The target is UPF0148 protein APE_0207 from Aeropyrum pernix.

Target sequence: MGGEGPGSDDIVKKMAQLMMQGAVMLDKTCPADGLPLFKLKTGDVVCPVHGKVVIVASDEEARDVEVEEIIREVRYRAARNVMKGLEEDNVDTVSKWLGVLETAERILAIRRGSRQGQGSVRGEGRESK

Starting nanobody, numbered sequentially along the chain: QVQLVESGGGLVQPGGSLRLSCAASGFDFRKAAFNWVRQPPGKGLEWVSGIAVINGRTTYADSVEGRFTIIRDNDKKMVYLQMTSLKTEDTAVYYCARERVIILPGLVIVSYVEGQGTQVTVSS

In silico complex, binder last:
């Protein structure tokens, strides 16, 4: 009888969905939960439960990536709040959130420039790779 | 400062046993995943075994399954690799590796750090 925690129907369905979309199961497992990792056709590596997996070489780099992702979320929400202010004809709300949006864009641009100087390319620019 | 210090390597005969130790410091031990990886002479790194953060699930390469056991001791902040039925093919430098995990919506960030390694030589 015994239940095998990792074999729950929900997780199995997620893995099946990935494989139907052309993902390839890897030998490497997710360090968070031990589930198999999958490589998508895009080249991304994902955990069926936790999503995209990014590996970095230091705790400092991990914090940098974490902060960058938080700023991207701030950017997204600021843009949505600008739209809400526009819908309400509230210029003060629009002005405030445009300021937040500009700050987030500046931070992201500064960080992007720093990574280019280090020889790491992340842009969606040309494929020349 | 993150430190991983491996020990317990040495010369052992085929069929013998050996236990490797990895002393960890400078980070939250309970929130890290651990792996053993090895580098045979003249070859690249080969994954051996791992233990996950959340559920403590252990995994093993096919070549060592049934012979090696990864053990995590949260109280002592130690990770072990118990090796039995050793073969000459197991000769390698063995590294303890730590994966710190940051979980965000839709994203897992993994910070990977290895120790200095310990030599295991299986020879008559």
């Amino acid at each position: 009888m015994g239940g095998e925690g990792p074999g729950s129907d929900d997780i199995v369905k997620k893995m099946a969905q990935l494989m139907m979309q052309g993902a390839v199961m890897l030998d490497k497992t997710c360090p968070a939960d031990g589930l198999p990792l999958f490589k998508l056709k895009t080249g991304d590596v994902v955990c069926p439960v936790h999503g995209k997996v990014v590996i970095v070489a230091s705790d400092e780099e991990a914090r940098d990536v974490e902060v960058e992702e938080i700023i991207r979320e701030v950017r997204y929400r600021a843009a949505r709040n600008v739209m809400k202010g526009l819908e309400e004809d509230n210029v003060d709300t629009v002005s405030k959130w445009l300021g937040v949006l500009e700050t987030a864009e500046r931070i992201l641009a500064i960080r992007r420039g720093s990574r280019q100087g280090q020889g790491s390319v992340r842009g969606e620019g040309r494929e020349s790779k | 400062q993150v430190q991983l210090v491996e020990s317990g390597g040495g010369l052992v005969q085929p069929g013998g046993s050996l236990r490797l130790s990895c002393a960890a410091s400078g980070f939250d031990f309970r929130k890290a995943a651990f792996n053993w990886v090895r580098q045979p002479p003249g070859k690249g790194l080969e994954w051996v075994s791992g233990i996950a953060v959340i559920n403590g699930r252990t995994t093993y390469a096919d070549s060592v399954e049934g012979r090696f056991t990864i053990i995590r001791d949260n109280d002592k902040k130690m990770v072990y690799l118990q090796m039995t039925s050793l073969k000459t093919e197991d000769t390698a430098v063995y590294y303890c590796a730590r994966e710190r995990v940051i979980i965000l919506p839709g994203l897992v960030i993994v910070s990977y750090v290895e120790g200095q390694g310990t030599q295991v030589t299986v020879s008559s």

All structures and binding effects here are predictions from computer-generated interfaces, not measurements.

## Variant 1

The binder replacements p.Ile102His + p.Leu104Gln + p.Ile109Leu alter side chains that together cover Ala62, Val65, Glu66 and Glu69 on a target helix. Predicted affinity is much lower than for the starting design. No reliable pose emerges, possibly because this helix needs nonpolar cover despite its glutamates.

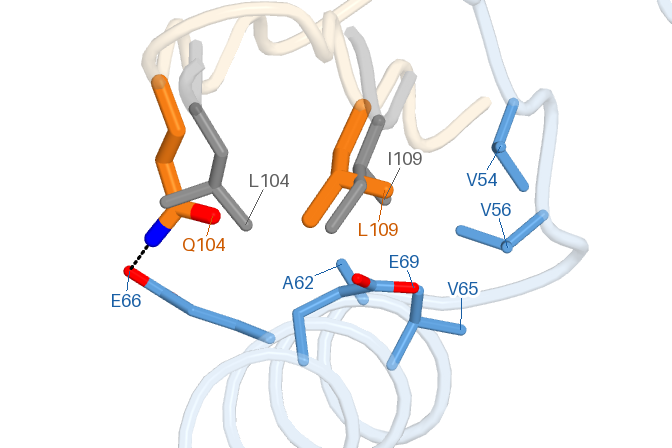
Binder p.Ile109Leu and p.Leu104Gln with target Val65, Glu66 and Glu69, showing old side chains in gray, new ones in orange and target residues in blue. Here and below, any dashes link polar atoms that lie close in one sampled model; the text goes by what most predictions agree on, which may be fewer bonds.

## Variant 2

In p.Val53Leu + p.Val110Leu + p.Ser111Tyr, the outgoing valines form backbone hydrogen bonds, Val53 with target Pro31 and Val110 with target Val54 and Val56. The serine bonds to target Ser58 and Asp59. The combination is predicted to be severely damaging. The binder's placement becomes uncertain, perhaps because larger side chains crowd these bonds.

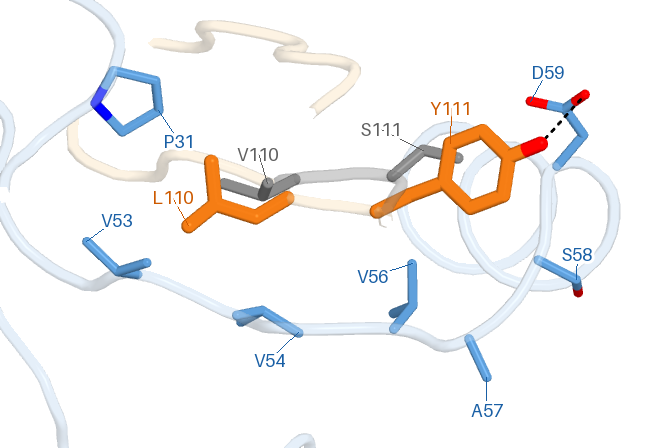
Binder p.Val110Leu and p.Ser111Tyr with target Pro31, Val56, Ser58 and Asp59.

## Variant 3

Before p.Asn55Gly + p.Arg100Leu + p.Val108Ile, the asparagine bonds to the backbone of target Asp33, the arginine grazes target Asp59, and the valine touches target His50 and Val53. Predicted affinity is higher, making this the best design so far. Gly55 has no lasting contact, Leu100 rests against Asp59, and Ile108 keeps His50 and its backbone bonds to target Lys52 and Val54. No single replacement can be credited.

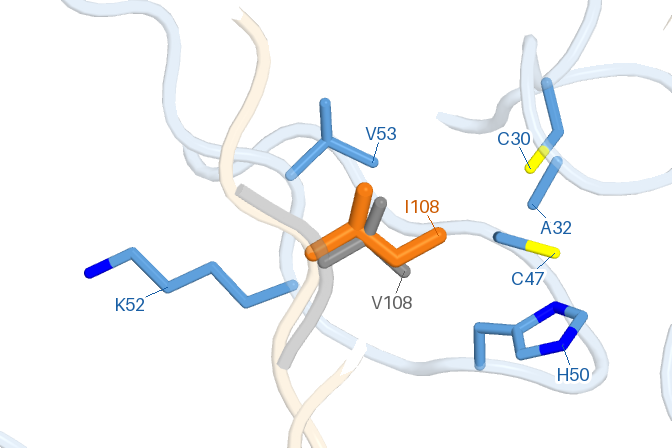
Binder p.Val108Ile with target Ala32, His50, Lys52 and Val53.

## Variant 4

The pair p.Leu100Arg + p.Tyr112Arg replaces the leucine against target Asp59 and a tyrosine that brushes target Val56. Predicted affinity is essentially unchanged, and neither is kept. Arg112 bonds to the backbone of target Ser128, but like charges may offset this: Arg100 approaches target Arg63, and Arg112 target Lys129.

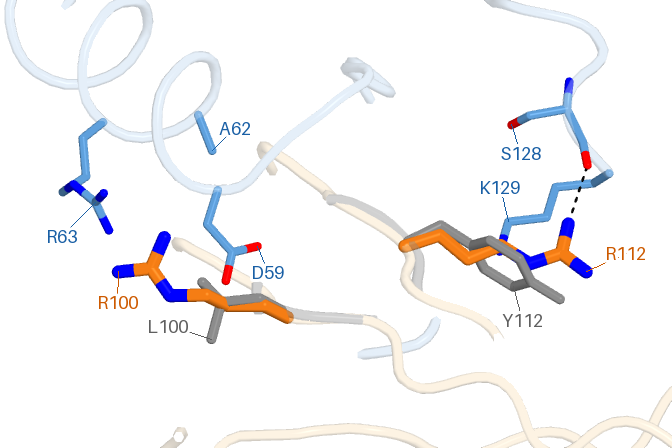
Binder p.Tyr112Arg and p.Leu100Arg with target Asp59, Arg63, Ser128 and Lys129.

## Variant 5

With p.Ala33Leu + p.Ile102Leu, the residues replaced touch target Pro31 and the target's Ala62 and Glu66, respectively. The pair is predicted to be tolerated, without gain, and is not carried forward. Leu102 preserves the helix contacts, as suits a similar side chain, while Leu33 only skims Pro31.

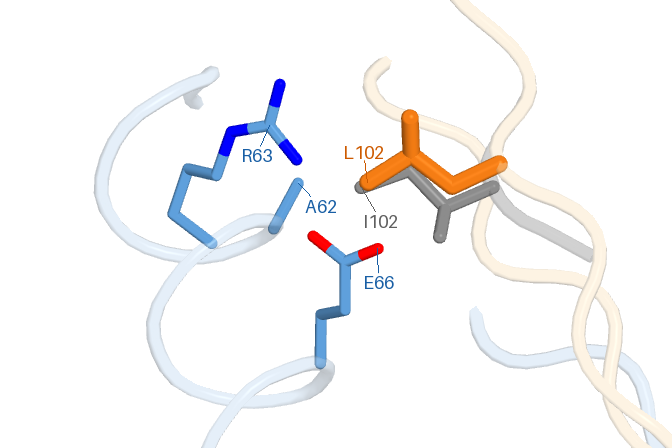
Binder p.Ile102Leu with target Ala62, Arg63 and Glu66.

## Variant 6

The replacements p.Ala33Gly + p.Ile108Leu affect contacts with target Pro31 and His50, respectively. Predicted affinity is lower than for the best design so far. Leu108 adds target Ala32 and Val53, but Gly33 loses Pro31, as does the backbone of binder Val53. A looser hold on this target loop may be responsible.

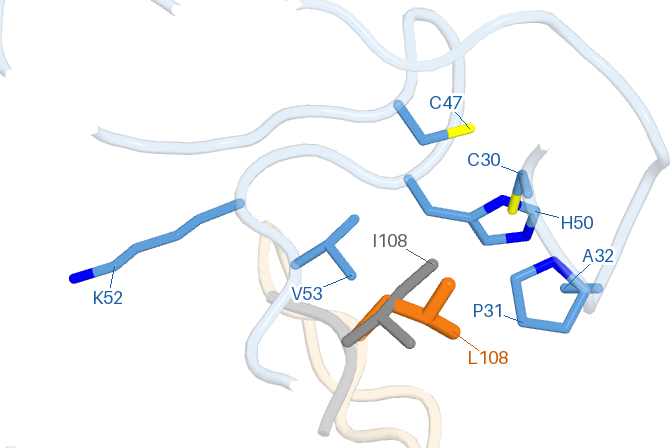
Binder p.Ile108Leu with target Pro31, Ala32, His50 and Val53.

## Variant 7

Both residues changed by p.Arg98Tyr + p.Ser111Trp engage target Asp59, the arginine through a salt bridge and the serine through hydrogen bonds. Much lower affinity is predicted. There is no trustworthy pose, but bulky aromatics probably cannot reproduce these polar interactions.

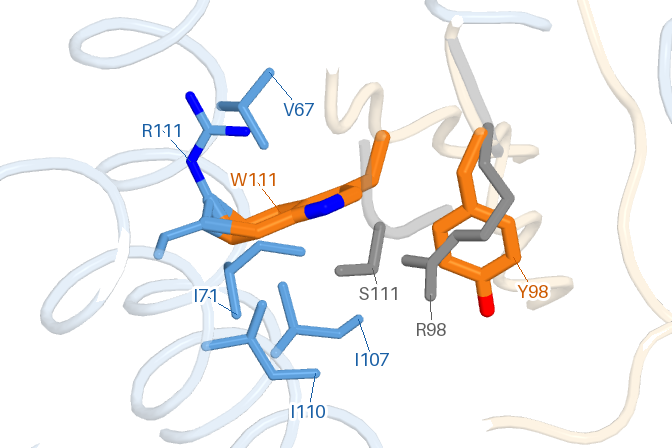
Binder p.Ser111Trp and p.Arg98Tyr with target Val67, Ile71 and Ile107, the old binder overlaid on the new pose.

## Variant 8

In p.Arg57Thr + p.Ile102Lys + p.Ser111Leu, the original residues meet the target at Gly34, at Ala62 and Glu66, and at Ser58 and Asp59, respectively. The set is predicted to be damaging. Thr57 keeps Gly34, and Lys102 trades packing for a salt bridge to Glu66. Leu111 cannot make serine's hydrogen bonds, and binder Arg98 loses its bridge to Asp59, which likely outweighs the new ion pair.

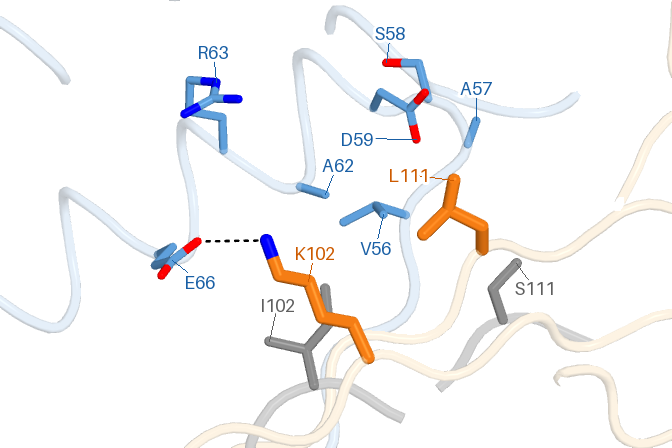
Binder p.Ser111Leu and p.Ile102Lys with target Ser58, Asp59, Ala62 and Glu66.

## Variant 9

The pair p.Ile54Phe + p.Arg98Thr replaces an isoleucine that touches and backbone-bonds to target Ala32, and the arginine paired with target Asp59. Predicted affinity is far lower. No dependable pose is found; losing the charge, adding bulk at position 54, or both could be the cause.

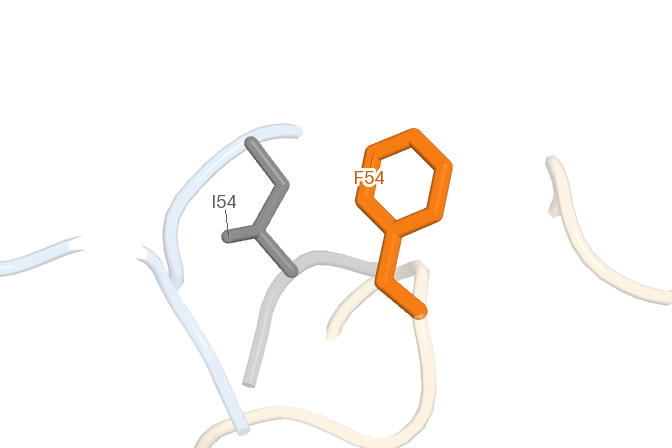
Binder p.Ile54Phe, with the old binder overlaid on the new pose and no target residue near enough to draw.

## Variant 10

Before p.Leu107Gly + p.Ile108Leu, Leu107 lies across target Lys52, Val54 and Glu69, and Ile108 against target His50. Predicted affinity stays about level, and the pair is not kept. Gly107 retains only a backbone bond to His50, while Leu108 adds target Ala32 and Val53. Either the side chain at 107 matters little or gains elsewhere compensate.

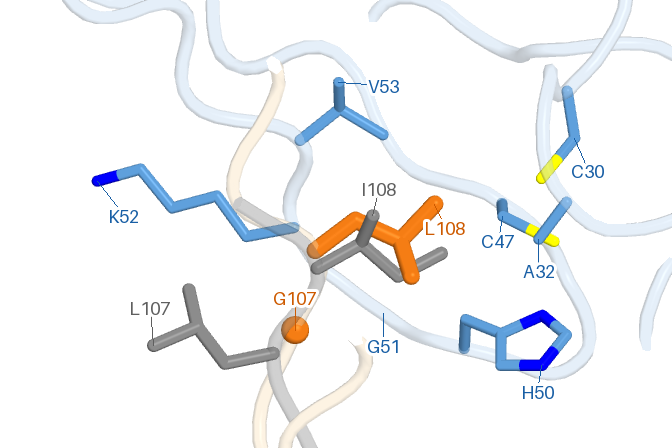
Binder p.Ile108Leu and p.Leu107Gly with target Ala32, His50, Lys52 and Val53.

## Variant 11

The combination p.Ile108Leu + p.Tyr112Arg changes the isoleucine against target His50 and the tyrosine at the edge of target Val56. It is predicted to be slightly advantageous and becomes the best design so far. Leu108 again reaches target Ala32 and Val53, while Arg112 hardly engages Val56. Leucine's broader contact is a plausible reason, though no variant isolates it.

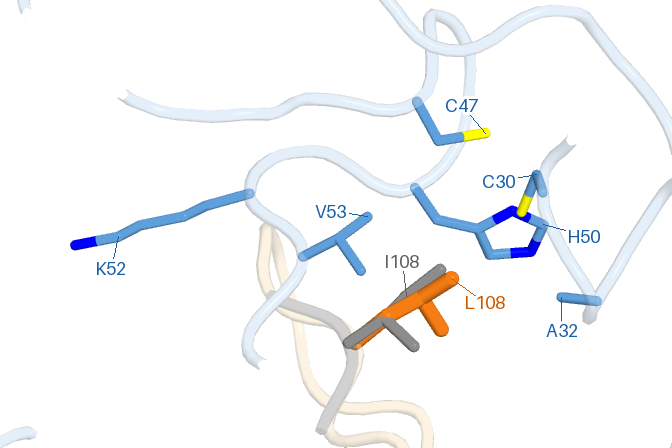
Binder p.Ile108Leu with target Cys30, Ala32, His50 and Val53.

## Variant 12

In p.Ile103Thr + p.Leu107Arg + p.Val110Tyr, the old side chains contact the target at His50, at Lys52, Val54 and Glu69, and at Pro31, respectively. Predicted affinity is much lower. Yet Thr103 keeps His50, Arg107 forms a salt bridge with Glu69, and Tyr110 touches more of the target strand. Binder Ile109 loses target Val56 and Glu66, hinting at a disturbed fit, but the contacts do not fully explain the drop.

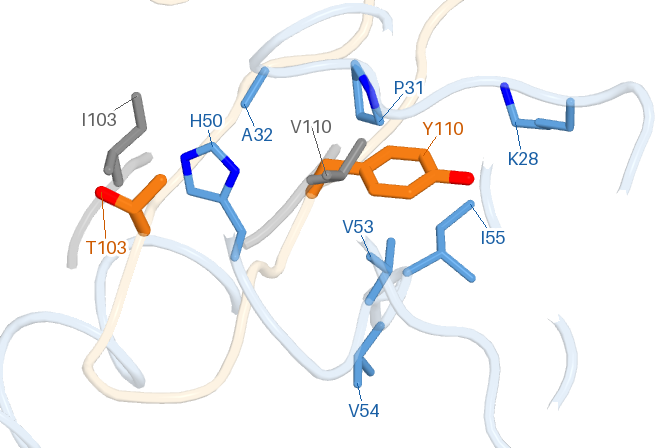
Binder p.Val110Tyr and p.Ile103Thr with target Pro31, His50, Val53 and Ile55.

## Variant 13

The pair p.Ala33Gly + p.Leu107Ile alters the alanine beside target Pro31 and the leucine over target Lys52, Val54 and Glu69. It is predicted to be tolerated, leaving the best design so far unchanged. Ile107 keeps leucine's partners, and Gly33 only brushes Pro31, suggesting that alanine's methyl group is dispensable here.

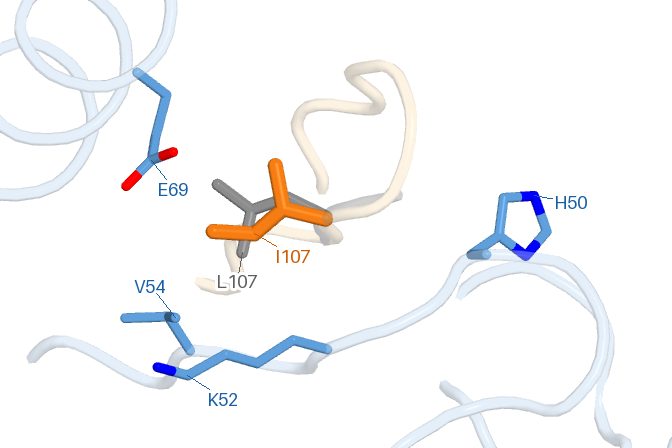
Binder p.Leu107Ile with target His50, Lys52, Val54 and Glu69.

## Variant 14

With p.Arg98Trp + p.Val101Phe, aromatics replace the arginine bridging to target Asp59 and the valine against target Pro31. This is predicted to be highly damaging. The complex cannot be modelled with confidence, as in the earlier variants lacking Arg98, which points to the salt bridge without excluding crowding at 101.

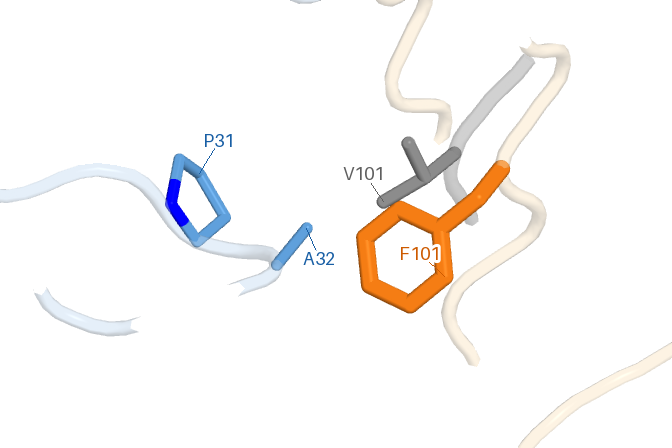
Binder p.Val101Phe with target Pro31 and Ala32.

## Variant 15

Before p.Gly56Asp + p.Leu100Arg, the glycine has no persistent target contact and the leucine touches target Asp59. Higher affinity is predicted, and this becomes the best design so far. Asp56 finds no stable partner, and the restored Arg100 only grazes Asp59. The benefit may be indirect, since binder Trp47 now meets target Asp27 and Lys28, and binder Thr59 hydrogen-bonds to target Thr29.

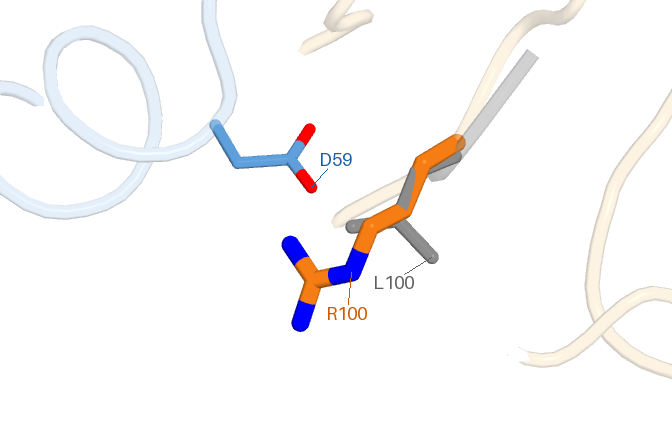
Binder p.Leu100Arg with target Asp59.

## Variant 16

The replacements p.Ile54His + p.Arg57Asn change residues resting on target Ala32 and Gly34, respectively. Predicted affinity is far lower. Neither new residue holds a target contact, and binder Ala33 and Trp47 lose theirs too, suggesting a wider loss of fit along this target loop.

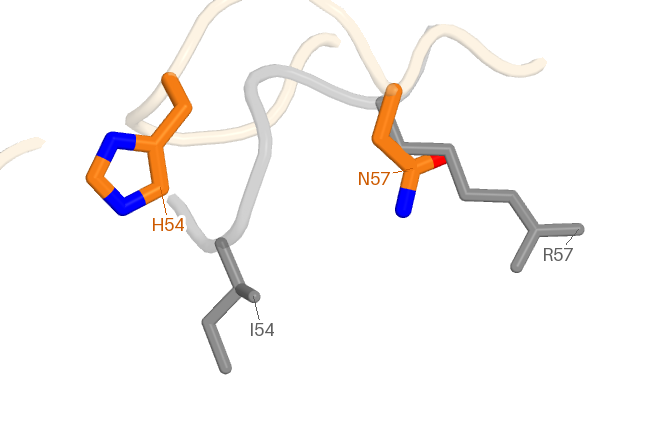
Binder p.Arg57Asn and p.Ile54His, with the old binder overlaid on the new pose and no target residue near enough to draw.

## Variant 17

In p.Ala52Asn + p.Val101Tyr + p.Arg112Ile, the alanine touches target Asp33, the valine target Pro31, and the arginine target Ile55, close to the like charge of target Lys28. The set is predicted to be mildly damaging. Tyr101 adds a hydrogen bond to the Pro31 backbone and Ile112 keeps Ile55, but contacts lost at binder positions 33, 47 and 52 may tip the balance.

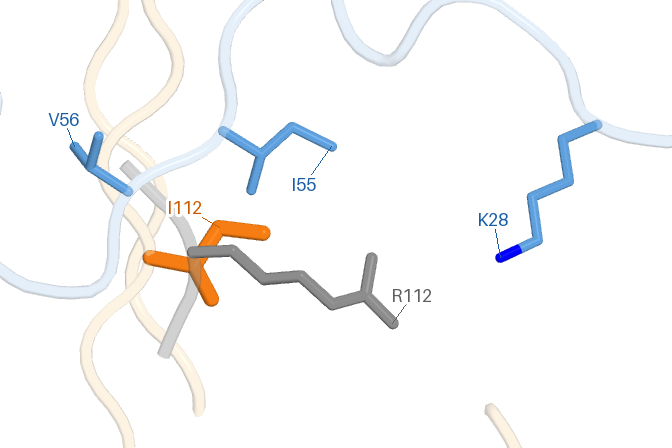
Binder p.Arg112Ile with target Lys28, Ile55 and Val56.

## Variant 18

Before p.Val53Leu + p.Leu104Ser + p.Leu108Phe, the valine backbone-bonds to target Pro31, Leu104 covers target Glu66 and Glu69, and Leu108 sits among target Pro31, Ala32, His50 and Val53. Much lower affinity is predicted. The pose is unreliable, so crowding and lost helix cover are only possible explanations.

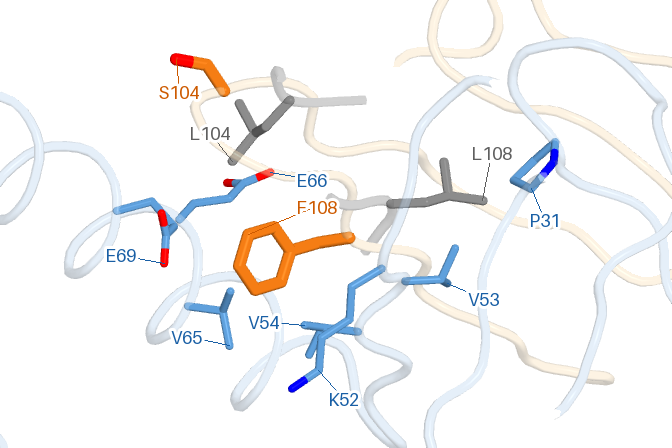
Binder p.Leu108Phe and p.Leu104Ser with target Pro31, Val53, Glu66 and Glu69.

## The best design overall

Variant 15 is the best overall, with much higher predicted affinity than the start and a confidently modelled interface. It carries p.Asn55Gly + p.Gly56Asp + p.Val108Leu + p.Tyr112Arg, with position 100 back to arginine.

Final sequence: QVQLVESGGGLVQPGGSLRLSCAASGFDFRKAAFNWVRQPPGKGLEWVSGIAVIGDRTTYADSVEGRFTIIRDNDKKMVYLQMTSLKTEDTAVYYCARERVIILPGLLIVSRVEGQGTQVTVSS

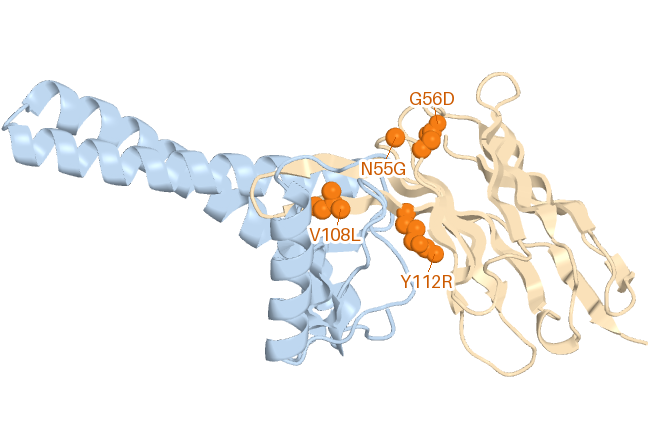
The final complex, with the target pale blue, the binder pale orange and side chains that differ from the start as orange spheres.

## What the target wants

The predictions favor a binder whose residues 106 to 112 run along the target strand from His50 to Val56, joined by backbone hydrogen bonds. Moderately sized aliphatic side chains suit this stretch, with leucine at 108 and valine at 110, while 107 and 112 are more permissive. Nonpolar Ile102, Leu104 and Ile109 of the binder cover the adjacent target helix.

Target Asp59 is best served by binder Arg98 and the small hydrogen-bonding Ser111, and target Lys28 pairs with binder Glu99. The target loop around Pro31 is held by binder Ala52, Val53, Ile54, Arg57 and Val101, with Trp47 and Thr59 extending the contact.

Because replacements always come in groups, individual effects remain inferences. Still, the predictions argue against removing Arg98, enlarging binder residues 53, 110 or 111, placing rings at 54, or making 102 to 104 polar. They favor preserving the existing fit over trading it for a new salt bridge or a bulkier side chain.